# A nanobody against a teleost PDZ domain

The target was a PDZ domain-containing protein from teleost fish, and the sequence used may represent just one domain of it. The site comprised a helical face and its neighbouring loops. All structures and effects on binding described here came from a predictive model, and none was measured in the laboratory.

Target sequence: MGTGDYICVTVHGGAPWGFSLREGEGDAYRRLQVYQVEGGGHASLAGICEGDEVVSLNGESCGELSLPKAYALIDASVDCLQLLVKR

Starting nanobody: EVQLVESGGGLVQAGGSLRLSCAASGSISGIRKMGWYRQAPGKQRVVVASIDSDGDTAYSNSVKGRFTISRDNAKNTVYLQMNSLKPEDTAVYYCWLLDSDYDLYWGQGTQVTVSS

The predicted pose of the binder on its target:
Amino acid sequence: MGTGDYICVTVHGGAPWGFSLREGEGDAYRRLQVYQVEGGGHASLAGICEGDEVVSLNGESCGELSLPKAYALIDASVDCLQLLVKR
Amino acid sequence: EVQLVESGGGLVQAGGSLRLSCAASGSISGIRKMGWYRQAPGKQRVVVASIDSDGDTAYSNSVKGRFTISRDNAKNTVYLQMNSLKPEDTAVYYCWLLDSDYDLYWGQGTQVTVSS
């Protein structure tokens, strides 16, 4: 659909999740984006796409999280990782 | 700062049990989750279990049904009861803590060796 769609994605299977994050371009807030998605990995199979803006991780807002803190949330996830992304 | 001390590791025969303990101390700005990683020789560290501040637990599929994580809220201590141990459970087990500021800490680890 159009730009700005919010999509809830649940990635199953545990680490390795099969994607990486980067800080996106833009305003004063650190927006987090999916940077690389491993083909055939857990994130790819769940429908995560490169360029998705990550709005929340496991229900925690990511709007002002630094990249290391976002990875701390991801690294503390055991069997599934829930993302809210803006596409 | 935050210190985590693991104990309870050792050598055990397949089918046996061990109970790991982890005590957290220092300047803790609230606990969101605690849990356990393990790292086998030559492999990446992987999460095996977690417990959050509400007592909700999660387990990797490889340990589900065999391991039980629990916590003593009064002592900032978590436990990992490991039953029906298999040689593939051989690893260094690290306790970890995610605080309210989203900082992640882990200890020095305790060796678990399961002989066949």

Numbering is sequential along each chain and follows no antibody scheme. In the starting model, the binder's CDR3 lay along the target helix, with D101 and D103 at K69, L98 and L104 on A72, and W96 on A76. Binder Y102 rested against target E60, L65, K69 and L73. Binder R32 and K64 formed salt bridges with target E60 and D79, respectively, Y37 hydrogen-bonded to the target backbone at D75, and V47 and A58 met target V78.

Every replacement was made in the binder and compared with the baseline, the best design up to that point.

## The helix edge and the V78 loop

Trial 1 tested I31A+D103N, and the model output was essentially unaltered binding. Position 31 in CDR1 had no consistent target contact with either side chain. In CDR3, D103 had formed a salt bridge with target K69, which the neutral N103 only grazed. The charge pair therefore seemed dispensable in this combination, though the starting design remained the baseline.

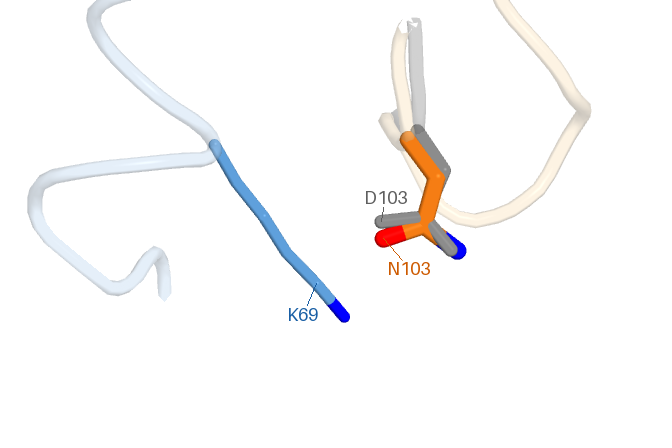
D103N beside target K69, with the old side chain in gray, the new one in orange and target residues in blue. These views use one predicted model apiece and draw its polar contacts as dashes; a bond that most other predictions lack is treated as absent in the text.

Following Y59F in trial 2, the complex showed about the same predicted binding. Both rings at this CDR2 position merely brushed target V78 and D79, suggesting that the tyrosine hydroxyl contributed little. The replacement was not kept.

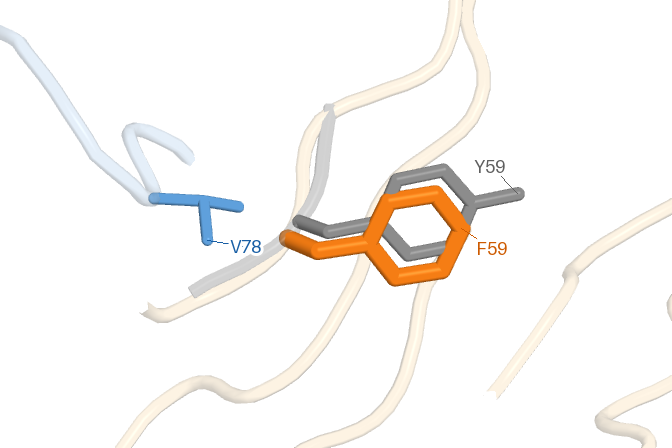
Y59F near target V78.

Applied in trial 3, S50F+A58M was predicted to be strongly detrimental. In CDR2, S50 had lightly touched target V78 and A58 had packed against it, but the variant could not be placed with confidence. Two larger side chains may have crowded this loop, although their effects were not separated. The pair was dropped.

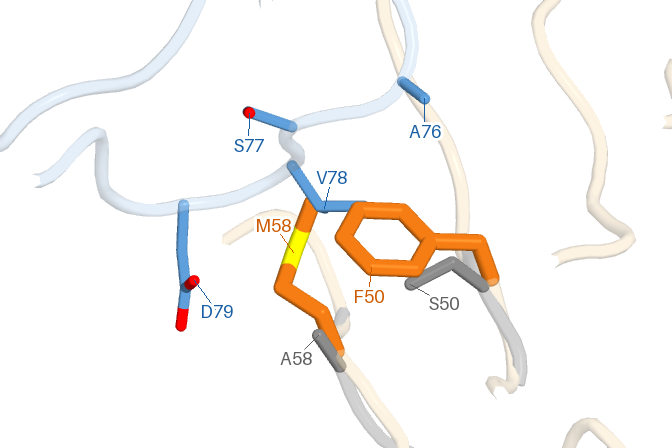
S50F+A58M laid onto the earlier design's pose, with target A76, S77, V78 and D79.

L104R, compared with the baseline in trial 4, produced looser predicted binding and was discarded. Leucine had covered target A72, whereas the arginine variant had no reliable binding mode. An alanine methyl group offers nothing to compensate a charge, which may explain the preference for leucine.

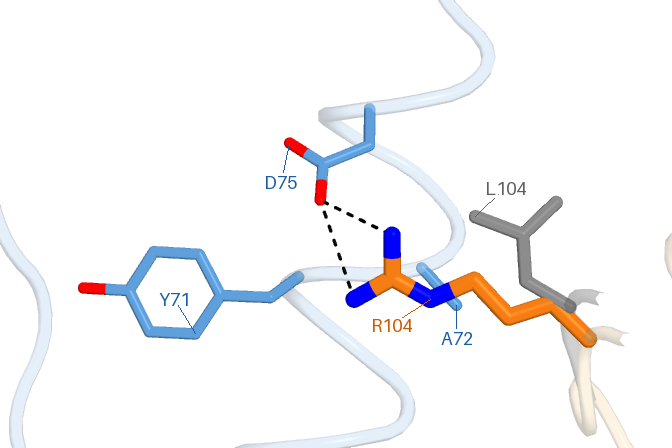
L104R beside target Y71, A72 and D75.

## The L65–L73 patch and the CDR1 contact

For Y59D+Y102F in trial 5, the model indicated improved binding. F102 retained the tyrosine's packing against target E60, L65, K69 and L73 but gave up its hydrogen bond to E60. D59, like Y59, scarcely reached target V78 and D79, and the salt bridge from binder K64 to D79 disappeared.

A purely hydrophobic ring may suit the two leucines, but the lost polar contacts did not explain a gain, and neither replacement could be credited alone. Both entered the baseline.

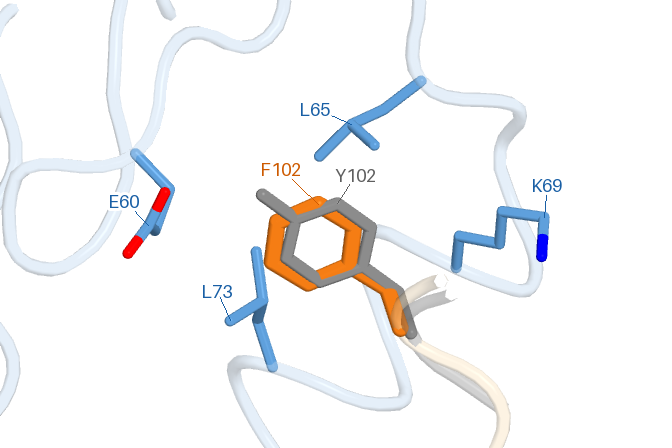
Y102F among target E60, L65, K69 and L73.

After S50D+F102Y in trial 6, the complex showed greatly impaired predicted binding. S50 had skimmed target A76 and V78, and F102 had occupied the leucine patch, but the variant's placement was uncertain. Since tyrosine had fitted at 102 in the starting design, the likelier cause was an aspartate brought near nonpolar target side chains. That was not tested separately, and neither replacement was kept.

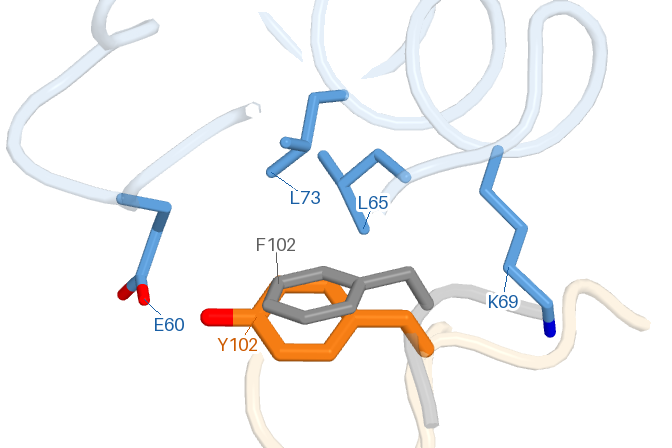
F102Y laid onto the earlier design's pose, with target E60, L65, K69 and L73.

K33V, applied alone in trial 7, was predicted to be very harmful to binding. This CDR1 lysine had hydrogen-bonded to the backbone of target A76, and without it the model found no dependable arrangement. A carbonyl near the end of a helix is often free to accept a hydrogen bond, and valine's short side chain cannot donate one. Lysine stayed.

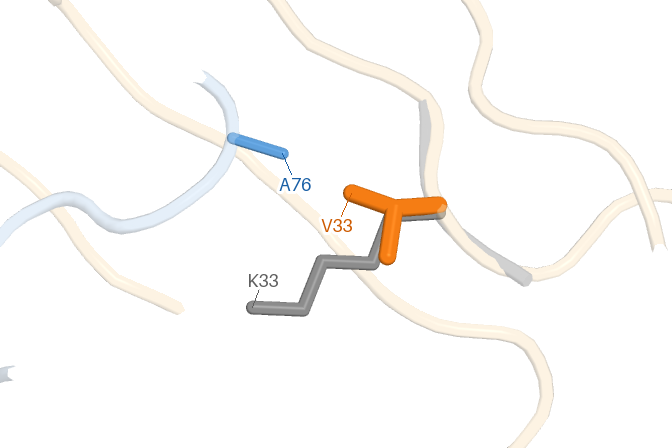
K33V laid onto the earlier design's pose, with target A76.

Relative to the baseline, K33M+F102R in trial 8 gave much looser predicted binding, and the pair was set aside. No trustworthy pose remained. Methionine has roughly lysine's length but lacks the amino group that reached target A76, while arginine put a positive charge where the ring had met target L65, L73 and the similarly charged K69. Either could have contributed.

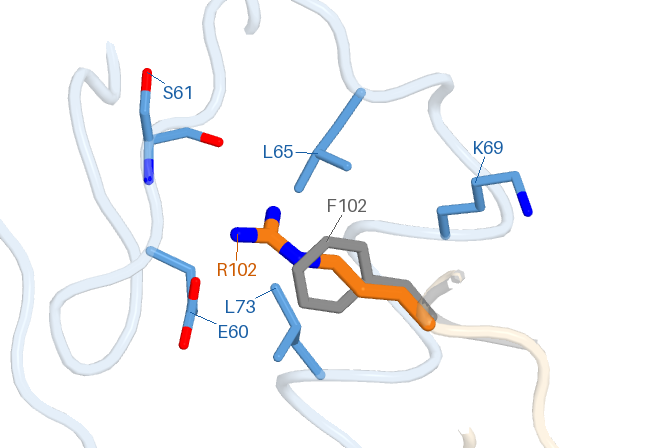
F102R laid onto the earlier design's pose, with target E60, S61, L65, K69 and L73.

## The helix face and the adjoining loops

The model output for D101N+L104F in trial 9 was impaired binding. N101 preserved the hydrogen bond from its backbone to target K69, and F104 still lay on target A72, so the contacts did not explain the decline. Less negative charge near the lysine or a poorer fit of the rigid ring were both possible. The baseline was unchanged.

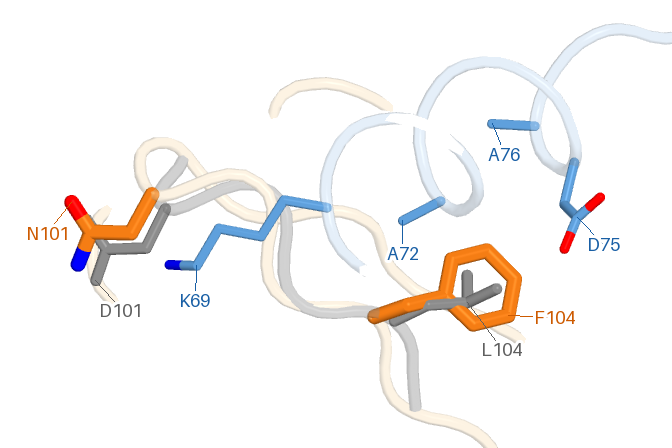
L104F and D101N with target K69, A72, D75 and A76.

With A58V in trial 10, predicted binding stayed about level. Valine rested on target V78 as alanine had, so this position apparently had room for modest growth. Elsewhere, binder Q44 picked up contacts with target A15 and P16, and binder S60 hydrogen-bonded to target D79. These additions brought no clear benefit, and A58 was retained.

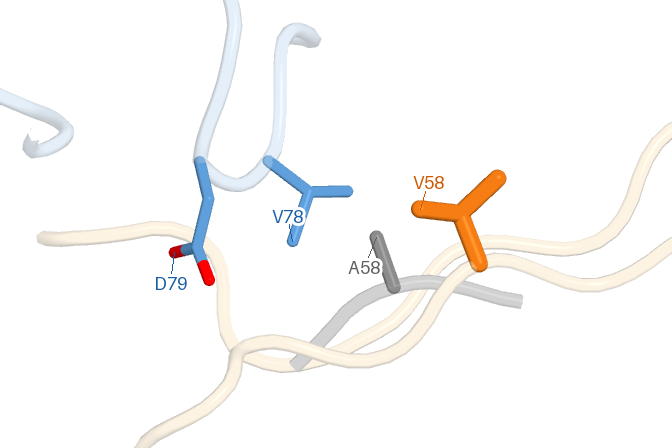
A58V beside target V78 and D79.

In trial 11, D103S was predicted to be detrimental and was not adopted. The salt bridge to target K69 vanished, and serine made no lasting contact in its place. Asparagine had been tolerated here in trial 1, albeit with I31A and on an earlier baseline. Together, the results suggested that a polar side chain long enough to approach K69 mattered, perhaps more than the charge itself.

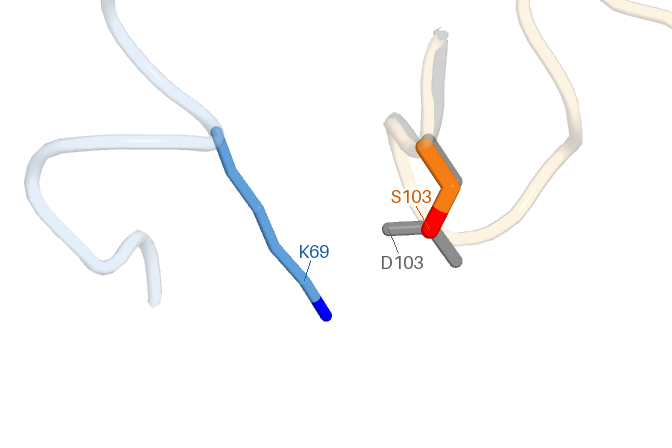
D103S near target K69.

Against the baseline, K33W+L104I in trial 12 produced far looser predicted binding. The binder adopted a different pose: W33 lay against target Y71 instead of hydrogen-bonding to A76, and I104 met target P68 and K69 instead of A72. Losing the lysine could have been enough, given trial 7, so little could be concluded about isoleucine. Both replacements were discarded.

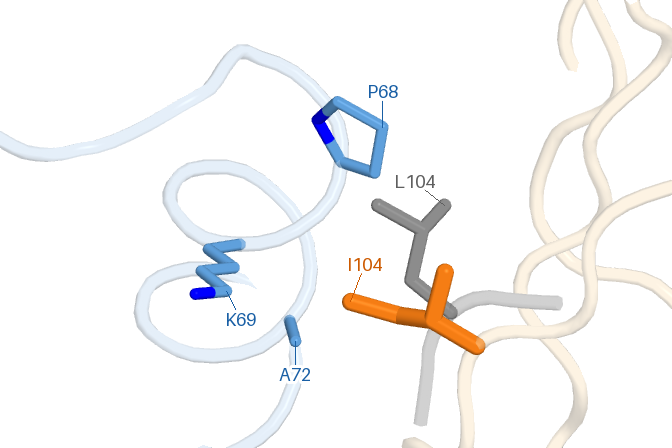
L104I with the old binder laid onto the new pose, showing target P68, K69 and A72.

## The surface around A76

For W96F in trial 13, the model reported improved binding. The smaller CDR3 ring still packed against target A76, and framework residue V47 now reached that alanine too. Trimming the indole to a phenyl ring may have let the binder settle closer around the small methyl group. F96 joined the baseline.

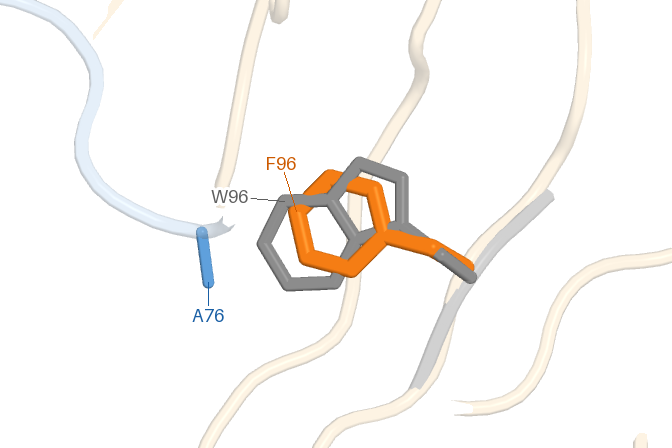
W96F against target A76.

Following L98I+D101E in trial 14, the complex showed sharply impaired predicted binding. L98 had sat on target A72, whereas I98 only skirted A72 and A76. E101 kept the backbone hydrogen bond to target K69, but binder K33 lost its bond to A76. Isoleucine's branching near the backbone may have spoiled the fit against the helix, although an effect of the longer acid could not be excluded. The pair was not carried forward.

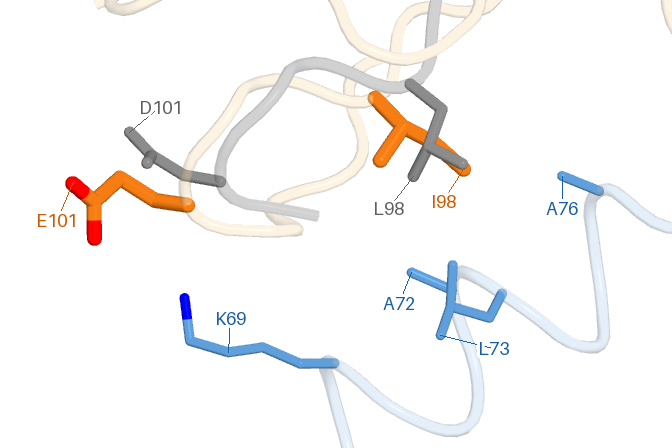
L98I+D101E with target K69, A72, L73 and A76.

Applied in trial 15, M34V+S50A was predicted to be beneficial. Neither methionine nor valine at CDR1 position 34 made steady target contact, and A50 touched target V78 as lightly as serine had. Binder S60 gained a hydrogen bond to target D79, but that bond had also appeared in trial 10 without a clear gain. Removing a hydroxyl near V78 or repacking the nanobody's interior might have helped. Both replacements entered the baseline, with the credit unresolved.

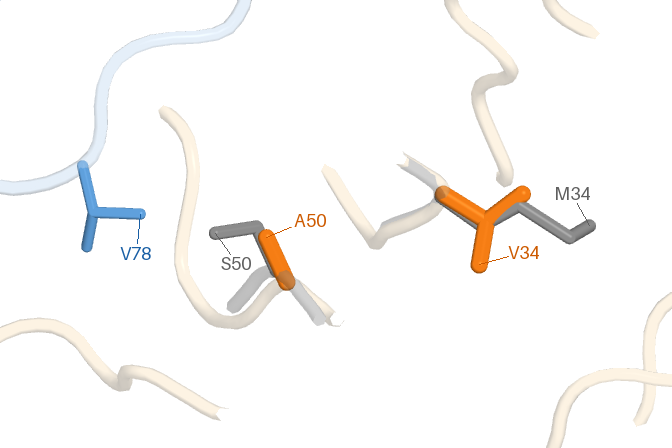
S50A and M34V, with target V78.

K33Y+D101Y, compared with that baseline in trial 16, produced much looser predicted binding. K33 had both packed against target A76 and hydrogen-bonded to its backbone, while D101 had bonded through its own backbone to target K69. The double tyrosine variant could not be positioned reliably and was dropped. This agreed with the other replacements of K33, though Y101 may have added to the loss.

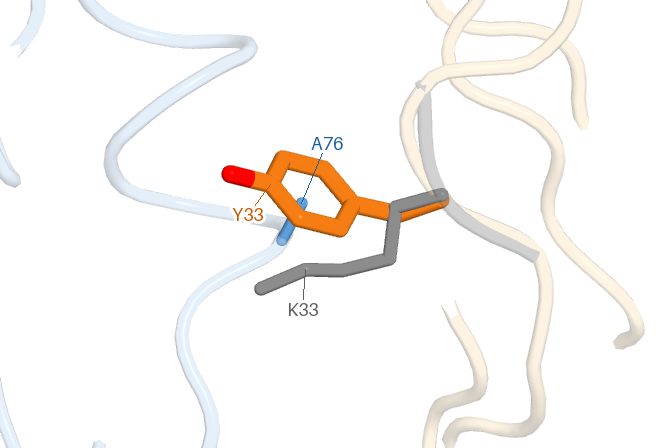
K33Y laid onto the earlier design's pose, with target A76.

## The whole interface

The best design came from trial 15 and carried M34V+S50A+Y59D+W96F+Y102F. Its interface was modelled with confidence, and its predicted binding was far better than that of the start.

Final nanobody: EVQLVESGGGLVQAGGSLRLSCAASGSISGIRKVGWYRQAPGKQRVVVAAIDSDGDTADSNSVKGRFTISRDNAKNTVYLQMNSLKPEDTAVYYCFLLDSDFDLYWGQGTQVTVSS

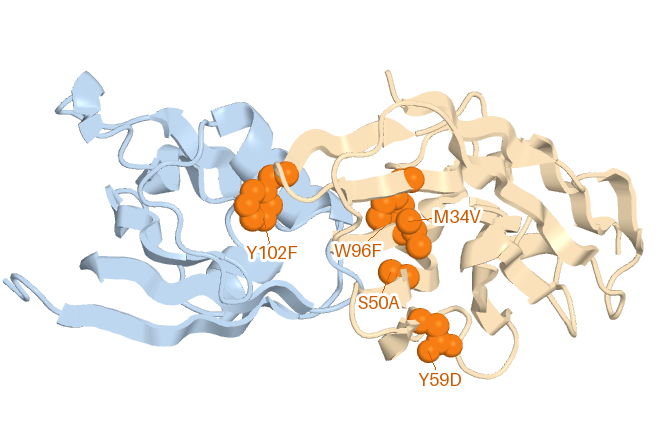
The final complex, with the target in pale blue, the binder in pale orange and side chains that differ from the start as orange spheres.

The predictions favored close-fitting hydrophobic side chains along the target helix: phenylalanine at binder position 96 against A76, leucines at 98 and 104 over A72, and an aromatic ring at 102 on the L65–L73 patch. Around these, binder K33 reached the backbone of target A76, D101 and D103 engaged K69, and R32 paired with E60. The framework extended the interface, with Y37 at target D75, V47 across A76 to V78, S60 and N61 at D79, and Q44 and V46 at P16 and A15.

Near target V78, the predictions favored small, uncharged residues at binder positions 50 and 58. They argued against replacing K33, shortening D103 to serine or putting arginine at 104. Less certainly, because these came in pairs, they also disfavored bulk or charge at 50, arginine at 102 and isoleucine at 98.